The target was the DNA/RNA-binding protein Alba, from the TACK group.

Target sequence: MSENTVIVGQKPTMNYVLACLTLFHQGFNDVVIKARGKAISKAVDVANIVQKKFIPTVKVKSLELGSERLVTEKGNVVNLSTITITLTKR

Starting minibinder sequence: QSLAEEFVDELREKYKKIMENKGGNARELMREFVDKLKDAIERGEIKIKSSADAEIFPGLIDYLEEQSDEFVEEFSDEENFEKFAKLFKMILQ

The two are predicted to dock like this:
């Protein structure tokens, strides 16, 4: 969908950190990190690592919280928390 | 061919050895790589391409020095390691 978006899933945290760094290196001013459910903690870790260890001048431009309603394979309805973190270089 | 490409190839070779040994030699091999790279930069034999790249480089070095115990889990997907190696290639000259 969006070329500057990293969707955080089950891979190791550094996979998503490297994706963010690559996008910033390619010239994007903003990088968007999205996650849901259990992956939210990892998404926050990704944002912190990018800022604290790699690009100290990066800032959190916006942080959006939400909820997503999903129907499972068994037909059950679950609500998953969501997060969208936008990192920006000044 | 270039010295930067030689360092990236060496990083790939060490990755393979680390994965074959299931991580037991990761600290030793990454320290060897980092020491060689730091020496080459200090002597002016290899340079970081831009000031923006210089901002990223120290974090990559610290990561290699600090992540030896978790290396196998972090890079079990070779595609993930290749992203890491390509980032080094993009920032070195």
């Amino acid at each position: 969908m969006s070329e500057n978006t990293v969707i955080v899933g089950q891979k190791p945290t550094m996979n998503y950190v490297l994706a963010c760094l690559t996008l910033f290196h390619q010239g994007f001013n903003d990088v968007v990190i999205k996650a849901r459910g259990k992956a939210i903690s990892k998404a926050v870790d990704v944002a912190n690592i990018v800022q604290k260890k790699f690009i100290p001048t990066v800032k959190v431009k916006s942080l959006e919280l939400g909820s997503e309603r999903l129907v499972t394979e068994k037909g059950n309805v679950v609500n998953l928390s969501t997060i969208t973190i936008t990192l920006t270089k000044r | 061919q270039s010295l930067a490409e030689e360092f990236v190839d060496e990083l790939r070779e060490k990755y393979k050895k680390i994965m074959e040994n299931k991580g037991g030699n990761a600290r030793e091999l990454m320290r060897e790589f980092v020491d060689k790279l730091k020496d080459a930069i200090e002597r002016g034999e290899i340079k970081i391409k831009s000031s923006a790249d210089a901002e990223i480089f120290p974090g990559l070095i610290d990561y290699l020095e600090e992540q030896s115990d978790e290396f196998v889990e972090e890079f079990s997907d070779e595609e993930n390691f290749e992203k890491f190696a390509k980032l080094f290639k993009m920032i070195l000259q």

All structures and binding outcomes described here were computed, and none was measured.

The first mutant, Asn80Thr with Lys83Arg, ranked far higher than the starting design and became the parent. In the binder's fifth helix, Thr80 kept asparagine's hydrogen bond and packing with target Asn15 and also reached target Met14. Arg83 lay against target Asn15 and Leu18, where lysine had only grazed Asn15. Fuller coverage of this target helix probably helped, though neither mutation could be credited alone.

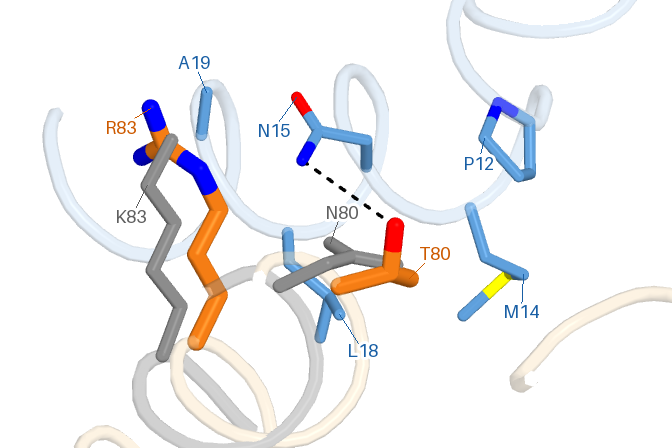
Asn80Thr and Lys83Arg, with old side chains in gray, new ones in orange, and target Pro12, Met14, Asn15, Leu18 and Ala19 in blue. Each close-up shows one of several predicted models, with close polar atoms joined by dashes; the discussion ignores those that don't recur across predictions.

Glu70Lys was predicted to be tolerated, ranking about level with the parent, which was retained. Neither side chain at this fourth-helix position made steady contact with the target, which may be why reversing the charge mattered little.

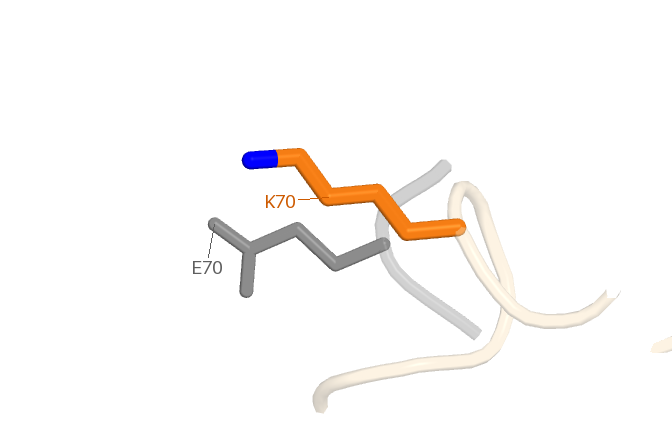
Glu70Lys, with no target residue near enough to be drawn.

Together, Arg31Phe, Glu66Asp, Arg83Lys and Met90Ala were predicted to be advantageous and were carried forward. The restored Lys83 packed against target Asn15 and Leu18 and hydrogen-bonded to Asn15, although it sat near the like charge of target Lys11. Ala90 kept methionine's contact with target His25 but not with Thr22, and binder Asp77 lost its salt bridge to target Lys11. Binder positions 31 and 66 had no lasting target contacts before or after. These mixed changes did not readily explain the gain.

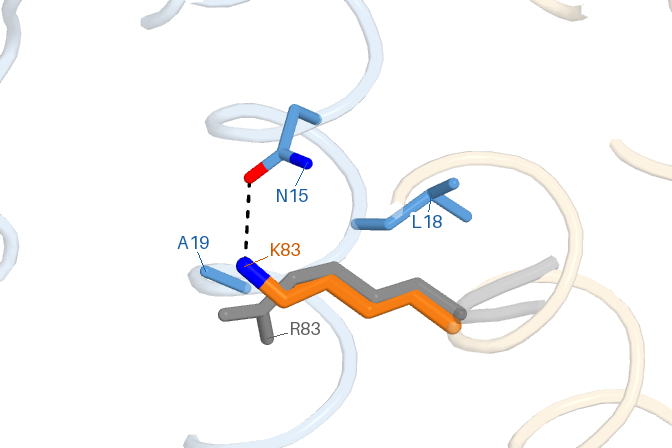
Arg83Lys beside target Asn15, Leu18 and Ala19.

Gly59Trp with Lys83His ranked far lower than the parent. Where glycine had scarcely reached the target, Trp59 rested on its Lys53 and Phe54 and bonded to the Lys53 backbone. However, binder Glu55 and Ile56 lost contact with target Ile55, and His83 lacked lysine's hydrogen bond to target Asn15. The bulky indole may have displaced its neighbours, but either mutation could have been responsible.

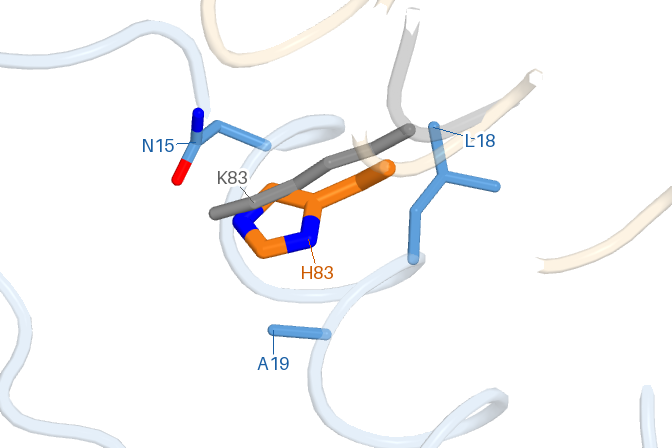
Lys83His beside target Asn15, Leu18 and Ala19.

The combination of Ile56Thr, Glu74Pro, Asp77Met and Thr80Ile was predicted to be severely damaging. In the parent, these positions had covered target Ile55, Pro12, Met14 and Asn15, whereas the mutant could not be placed reliably on the target. Proline may have disrupted the fourth helix, and isoleucine lacked threonine's hydroxyl, but the causes could not be separated.

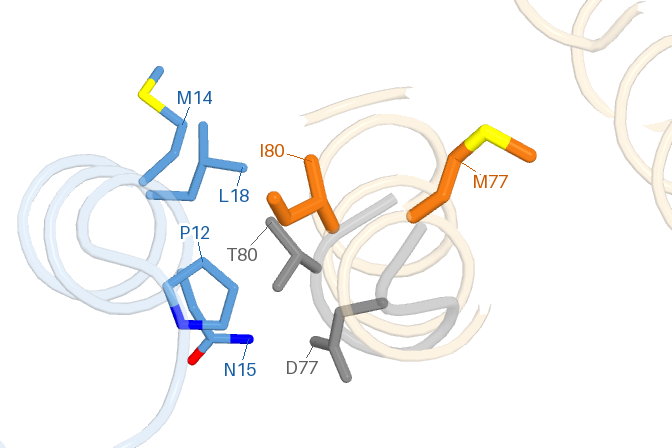
Thr80Ile and Asp77Met with target Pro12, Met14, Asn15 and Leu18.

On its own, Lys83Gln ranked far lower. Glutamine preserved the hydrogen bond to target Asn15 and the contact with target Leu18, losing only the packing against Asn15, a small change for so large a drop. Since both lysine and arginine had appeared in improved designs, a long, positively charged side chain seemed to suit this position.

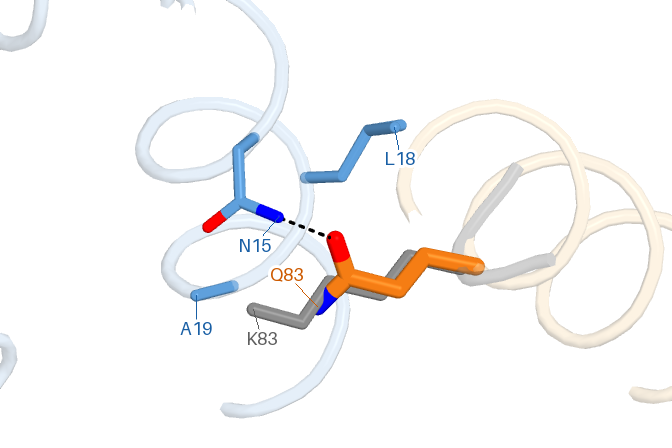
Lys83Gln near target Asn15, Leu18 and Ala19.

Ala90Arg, near the end of the fifth helix, was predicted to be highly damaging. Arginine touched target His25 just as alanine had, so the contacts offered no explanation. Methionine had been accommodated here earlier, suggesting that the charged group was more of a problem than length alone.

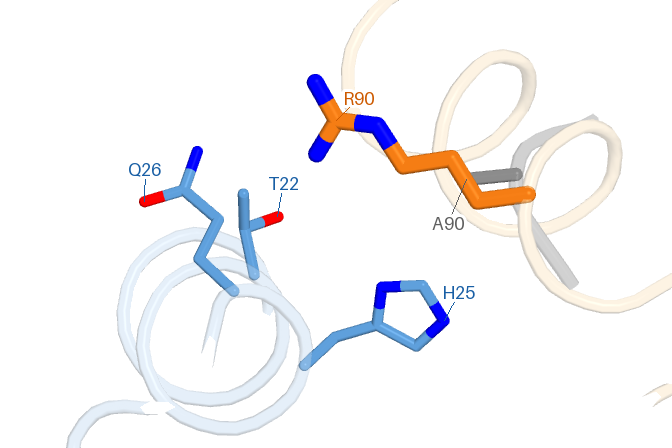
Ala90Arg near target Thr22, His25 and Gln26.

The Leu87Asn mutant ranked far below the parent. Leucine had reached from the fifth helix to target Leu21 and His25, and with asparagine no dependable model of the complex emerged. A shorter, polar amide was probably a poor substitute in this hydrophobic contact, as it would have to shed water with little in return.

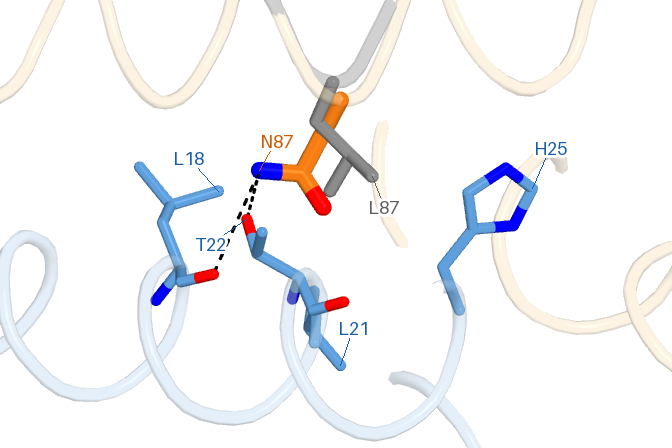
Leu87Asn with target Leu18, Leu21, Thr22 and His25.

Pairing Glu55Gln with Gly59Met in the third helix was predicted to be damaging. Gln55 gave up glutamate's packing against target Ile55 and its hydrogen bond to Thr57, while Met59 gained contact with target Phe54 and Pro56. As with tryptophan, filling position 59 coincided with binder Ile56 leaving target Ile55, which hinted at crowding without isolating it.

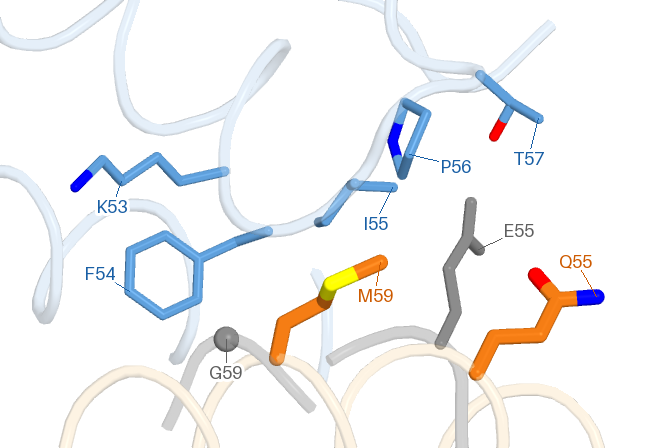
Glu55Gln and Gly59Met along target Lys53, Phe54, Ile55, Pro56 and Thr57.

Ala52Leu ranked higher, and this mutant became the parent. Alanine, in the third helix, had only brushed target Lys89, but leucine settled against target Phe24, Ile55 and Lys89. Its larger, branched side chain probably buried a nonpolar patch that a methyl group could not cover, outweighing a lost contact between binder Glu55 and target Ile55.

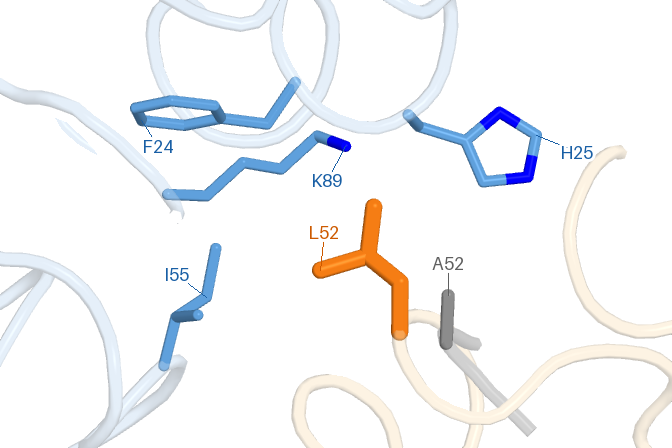
Ala52Leu among target Phe24, His25, Ile55 and Lys89.

A mutant carrying Asp9Ser, Glu13Arg, Glu55Leu and Glu78Lys ranked about the same as the parent and was not adopted. Binder positions 9, 13 and 78 had no steady target contact in either form. Leu55 only skimmed the surface where glutamate had packed against target Pro56 and hydrogen-bonded to Thr57, suggesting that those contacts were dispensable.

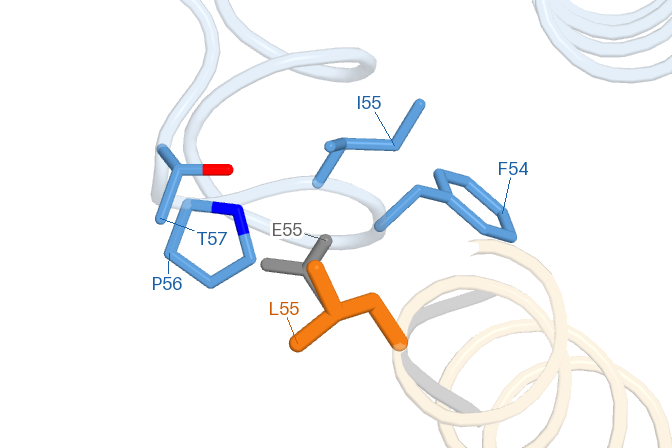
Glu55Leu beside target Phe54, Ile55, Pro56 and Thr57.

Glu55Thr, Glu74Lys, Asp77Tyr and Leu87Phe were jointly predicted to be very damaging. Lys74 lost glutamate's packing against target Pro12 and Met14 and its hydrogen bond to the Met14 backbone, and Thr55 made only glancing contacts. Tyr77 stayed on target Pro12, and Phe87 added target Thr22 to leucine's partners. Meanwhile, binder Lys83 lost its bond to target Asn15. The charge reversal at 74 and the extra bulk at 87 were both plausible causes.

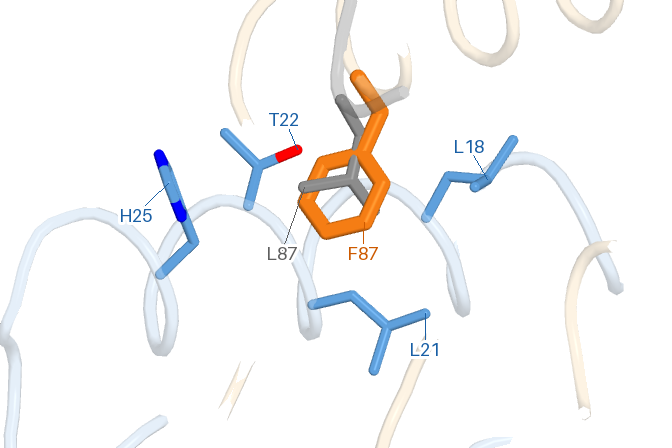
Leu87Phe with target Leu18, Leu21, Thr22 and His25.

With Leu52Asn and Leu60Phe, the design ranked far lower. Asn52 traded leucine's packing for hydrogen bonds to target Lys89 and the backbone of target Phe24 and His25. Also in the third helix, Phe60 hardly met target Phe54, against which leucine had packed. The new polar bonds apparently could not make up for the hydrophobic contact lost across the two sites.

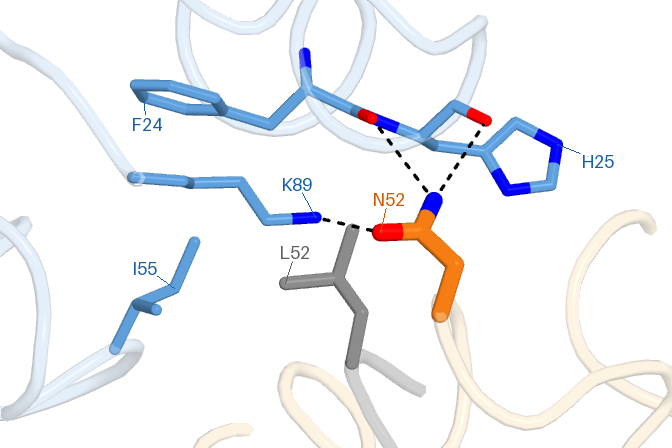
Leu52Asn among target Phe24, His25, Ile55 and Lys89.

Combining Glu6Gln, Ile46Leu, Leu52Val and Thr80Asn gave a mutant that ranked lower. The shorter Val52 still met target Phe24 and Lys89 but missed Ile55. Asn80 bonded to the backbone of target Asn15 without threonine's packing against Met14 and Asn15. Binder positions 6 and 46 stayed out of the interface, so the thinner packing at 52, 80 or both was the likelier cause.

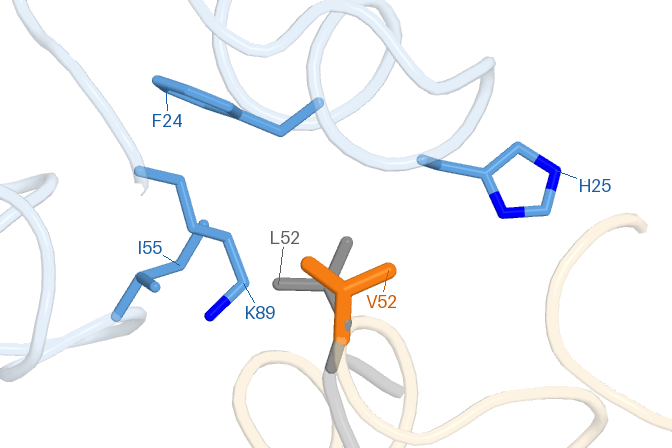
Leu52Val among target Phe24, His25, Ile55 and Lys89.

Leu52Met with Glu55Asp was predicted to be damaging. Methionine touched the same target residues as leucine, while the shorter Asp55 lost the packing against target Pro56 and the bond to Thr57. A similar loss had been tolerated with Leu55, so methionine's flexibility or aspartate's poor helix-forming tendency may have mattered more.

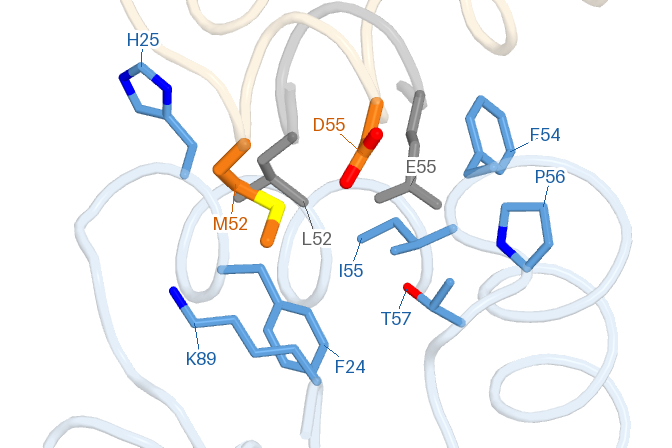
Leu52Met and Glu55Asp near target Phe24, Phe54, Ile55, Pro56, Thr57 and Lys89.

Glu55Thr alone was predicted to be tolerated, with no real change in rank, and the parent was kept. Threonine let go of target Pro56 and Thr57 and merely grazed Phe54 and Ile55, while binder Ile56 gained contact with target Leu21. The Thr57 hydrogen bond therefore appeared optional, and this mutation was unlikely by itself to explain the earlier drop that involved it.

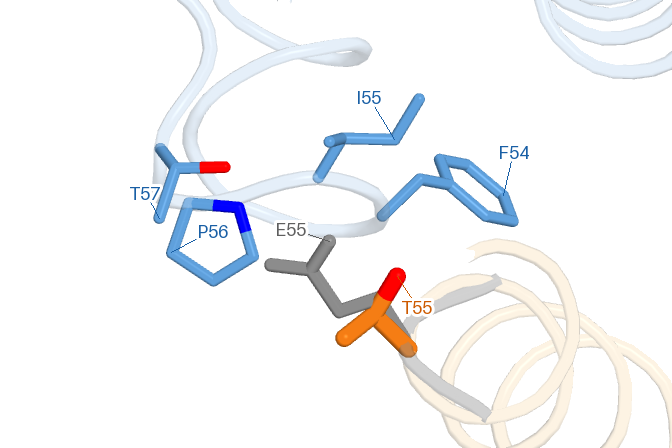
Glu55Thr beside target Phe54, Ile55, Pro56 and Thr57.

Glu74Asp ranked about level with the parent and did not replace it. Aspartate remained against target Met14 but lost the backbone hydrogen bond and the contact with target Pro12. An acidic residue that still reached Met14 seemed sufficient, whereas lysine had not held that contact.

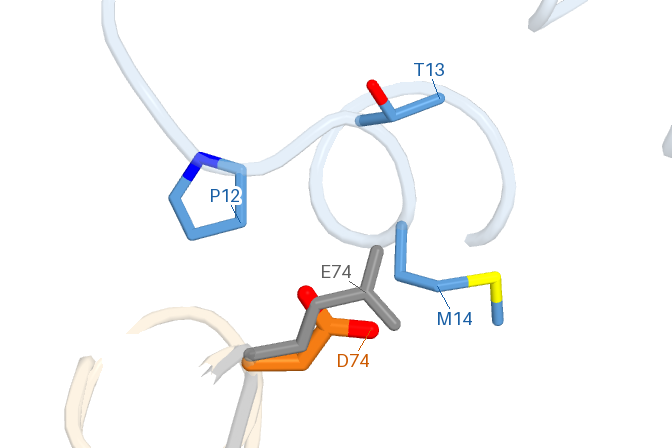
Glu74Asp near target Pro12, Thr13 and Met14.

The single mutation Thr80Val ranked lower. Valine, similar in shape but with a methyl in place of the hydroxyl, packed against target Pro12, Met14 and Asn15 without hydrogen-bonding to Asn15. Binder Glu74 also lost its packing against target Met14. Taken with the asparagine variants, this suggested that position 80 needed both the polar bond and close packing.

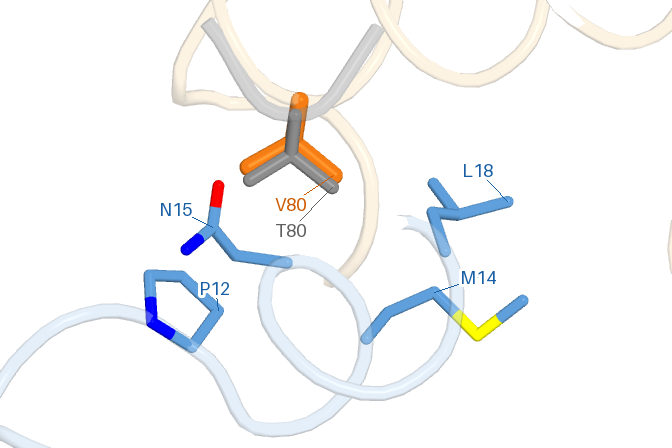
Thr80Val with target Pro12, Met14, Asn15 and Leu18.

Glu55Asp with Thr80Gly was predicted to be strongly damaging. Gly80 had only faint contact with target Asn15 and Leu18, and Asp55 again lost the bond to target Thr57. Binder Asp77 and Leu87 also parted from target Pro12 and His25, respectively. Glycine removed threonine's packing and hydrogen bond and may have loosened the helix, although aspartate could have contributed to the drop.

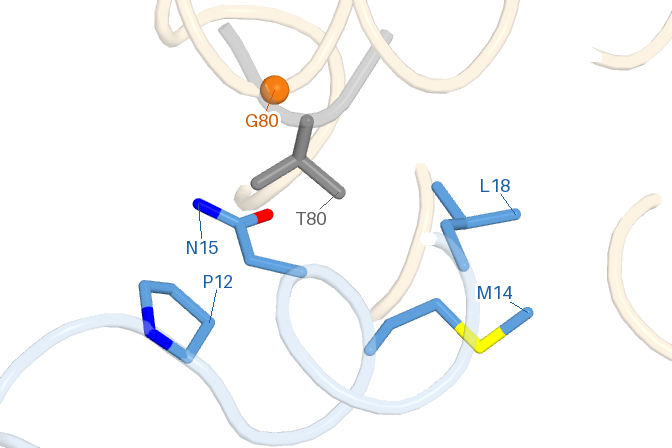
Thr80Gly with target Pro12, Met14, Asn15 and Leu18.

The best design overall was the parent established by Ala52Leu, which also carried Arg31Phe, Glu66Asp, Asn80Thr and Met90Ala. It ranked far higher than the starting design, and its interface was predicted with confidence.

Final sequence: QSLAEEFVDELREKYKKIMENKGGNARELMFEFVDKLKDAIERGEIKIKSSLDAEIFPGLIDYLEDQSDEFVEEFSDEETFEKFAKLFKAILQ

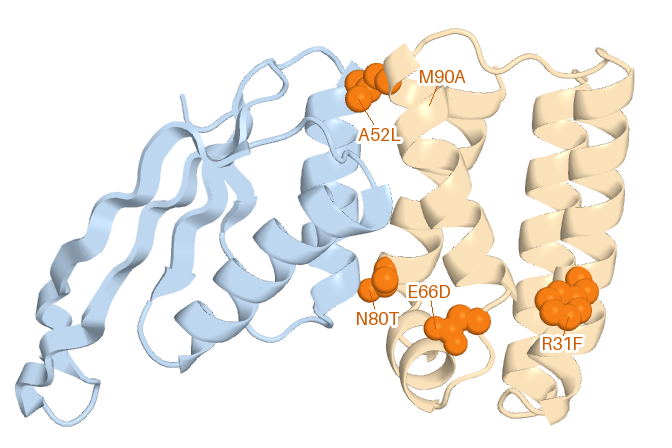
The final complex, with the target in pale blue, the binder in pale orange and side chains that differ from the start as orange spheres.

The predictions favored a binder whose third and fifth helices carried most of the interface. They preferred leucine at binder position 52 against target Phe24, Ile55 and Lys89, and leucine at 87 against target Leu21 and His25. Around target Met14, Asn15 and Leu18, they favored threonine at binder position 80, which both packed and hydrogen-bonded, and a long, positive side chain at 83. Binder Leu60, Tyr63 and Phe84 covered target Phe54, Met14 and Leu18, respectively, though none was tested alone. There was more freedom at binder position 55, which accepted threonine, and at 74, which accepted either acid. The predictions disfavored asparagine at 87, glutamine at 83, arginine at 90 and loss of the hydroxyl at 80. Less certainly, because the evidence came from combined mutations, they also weighed against bulk at 59, a polar residue at 52, aspartate at 55, and proline or lysine at 74.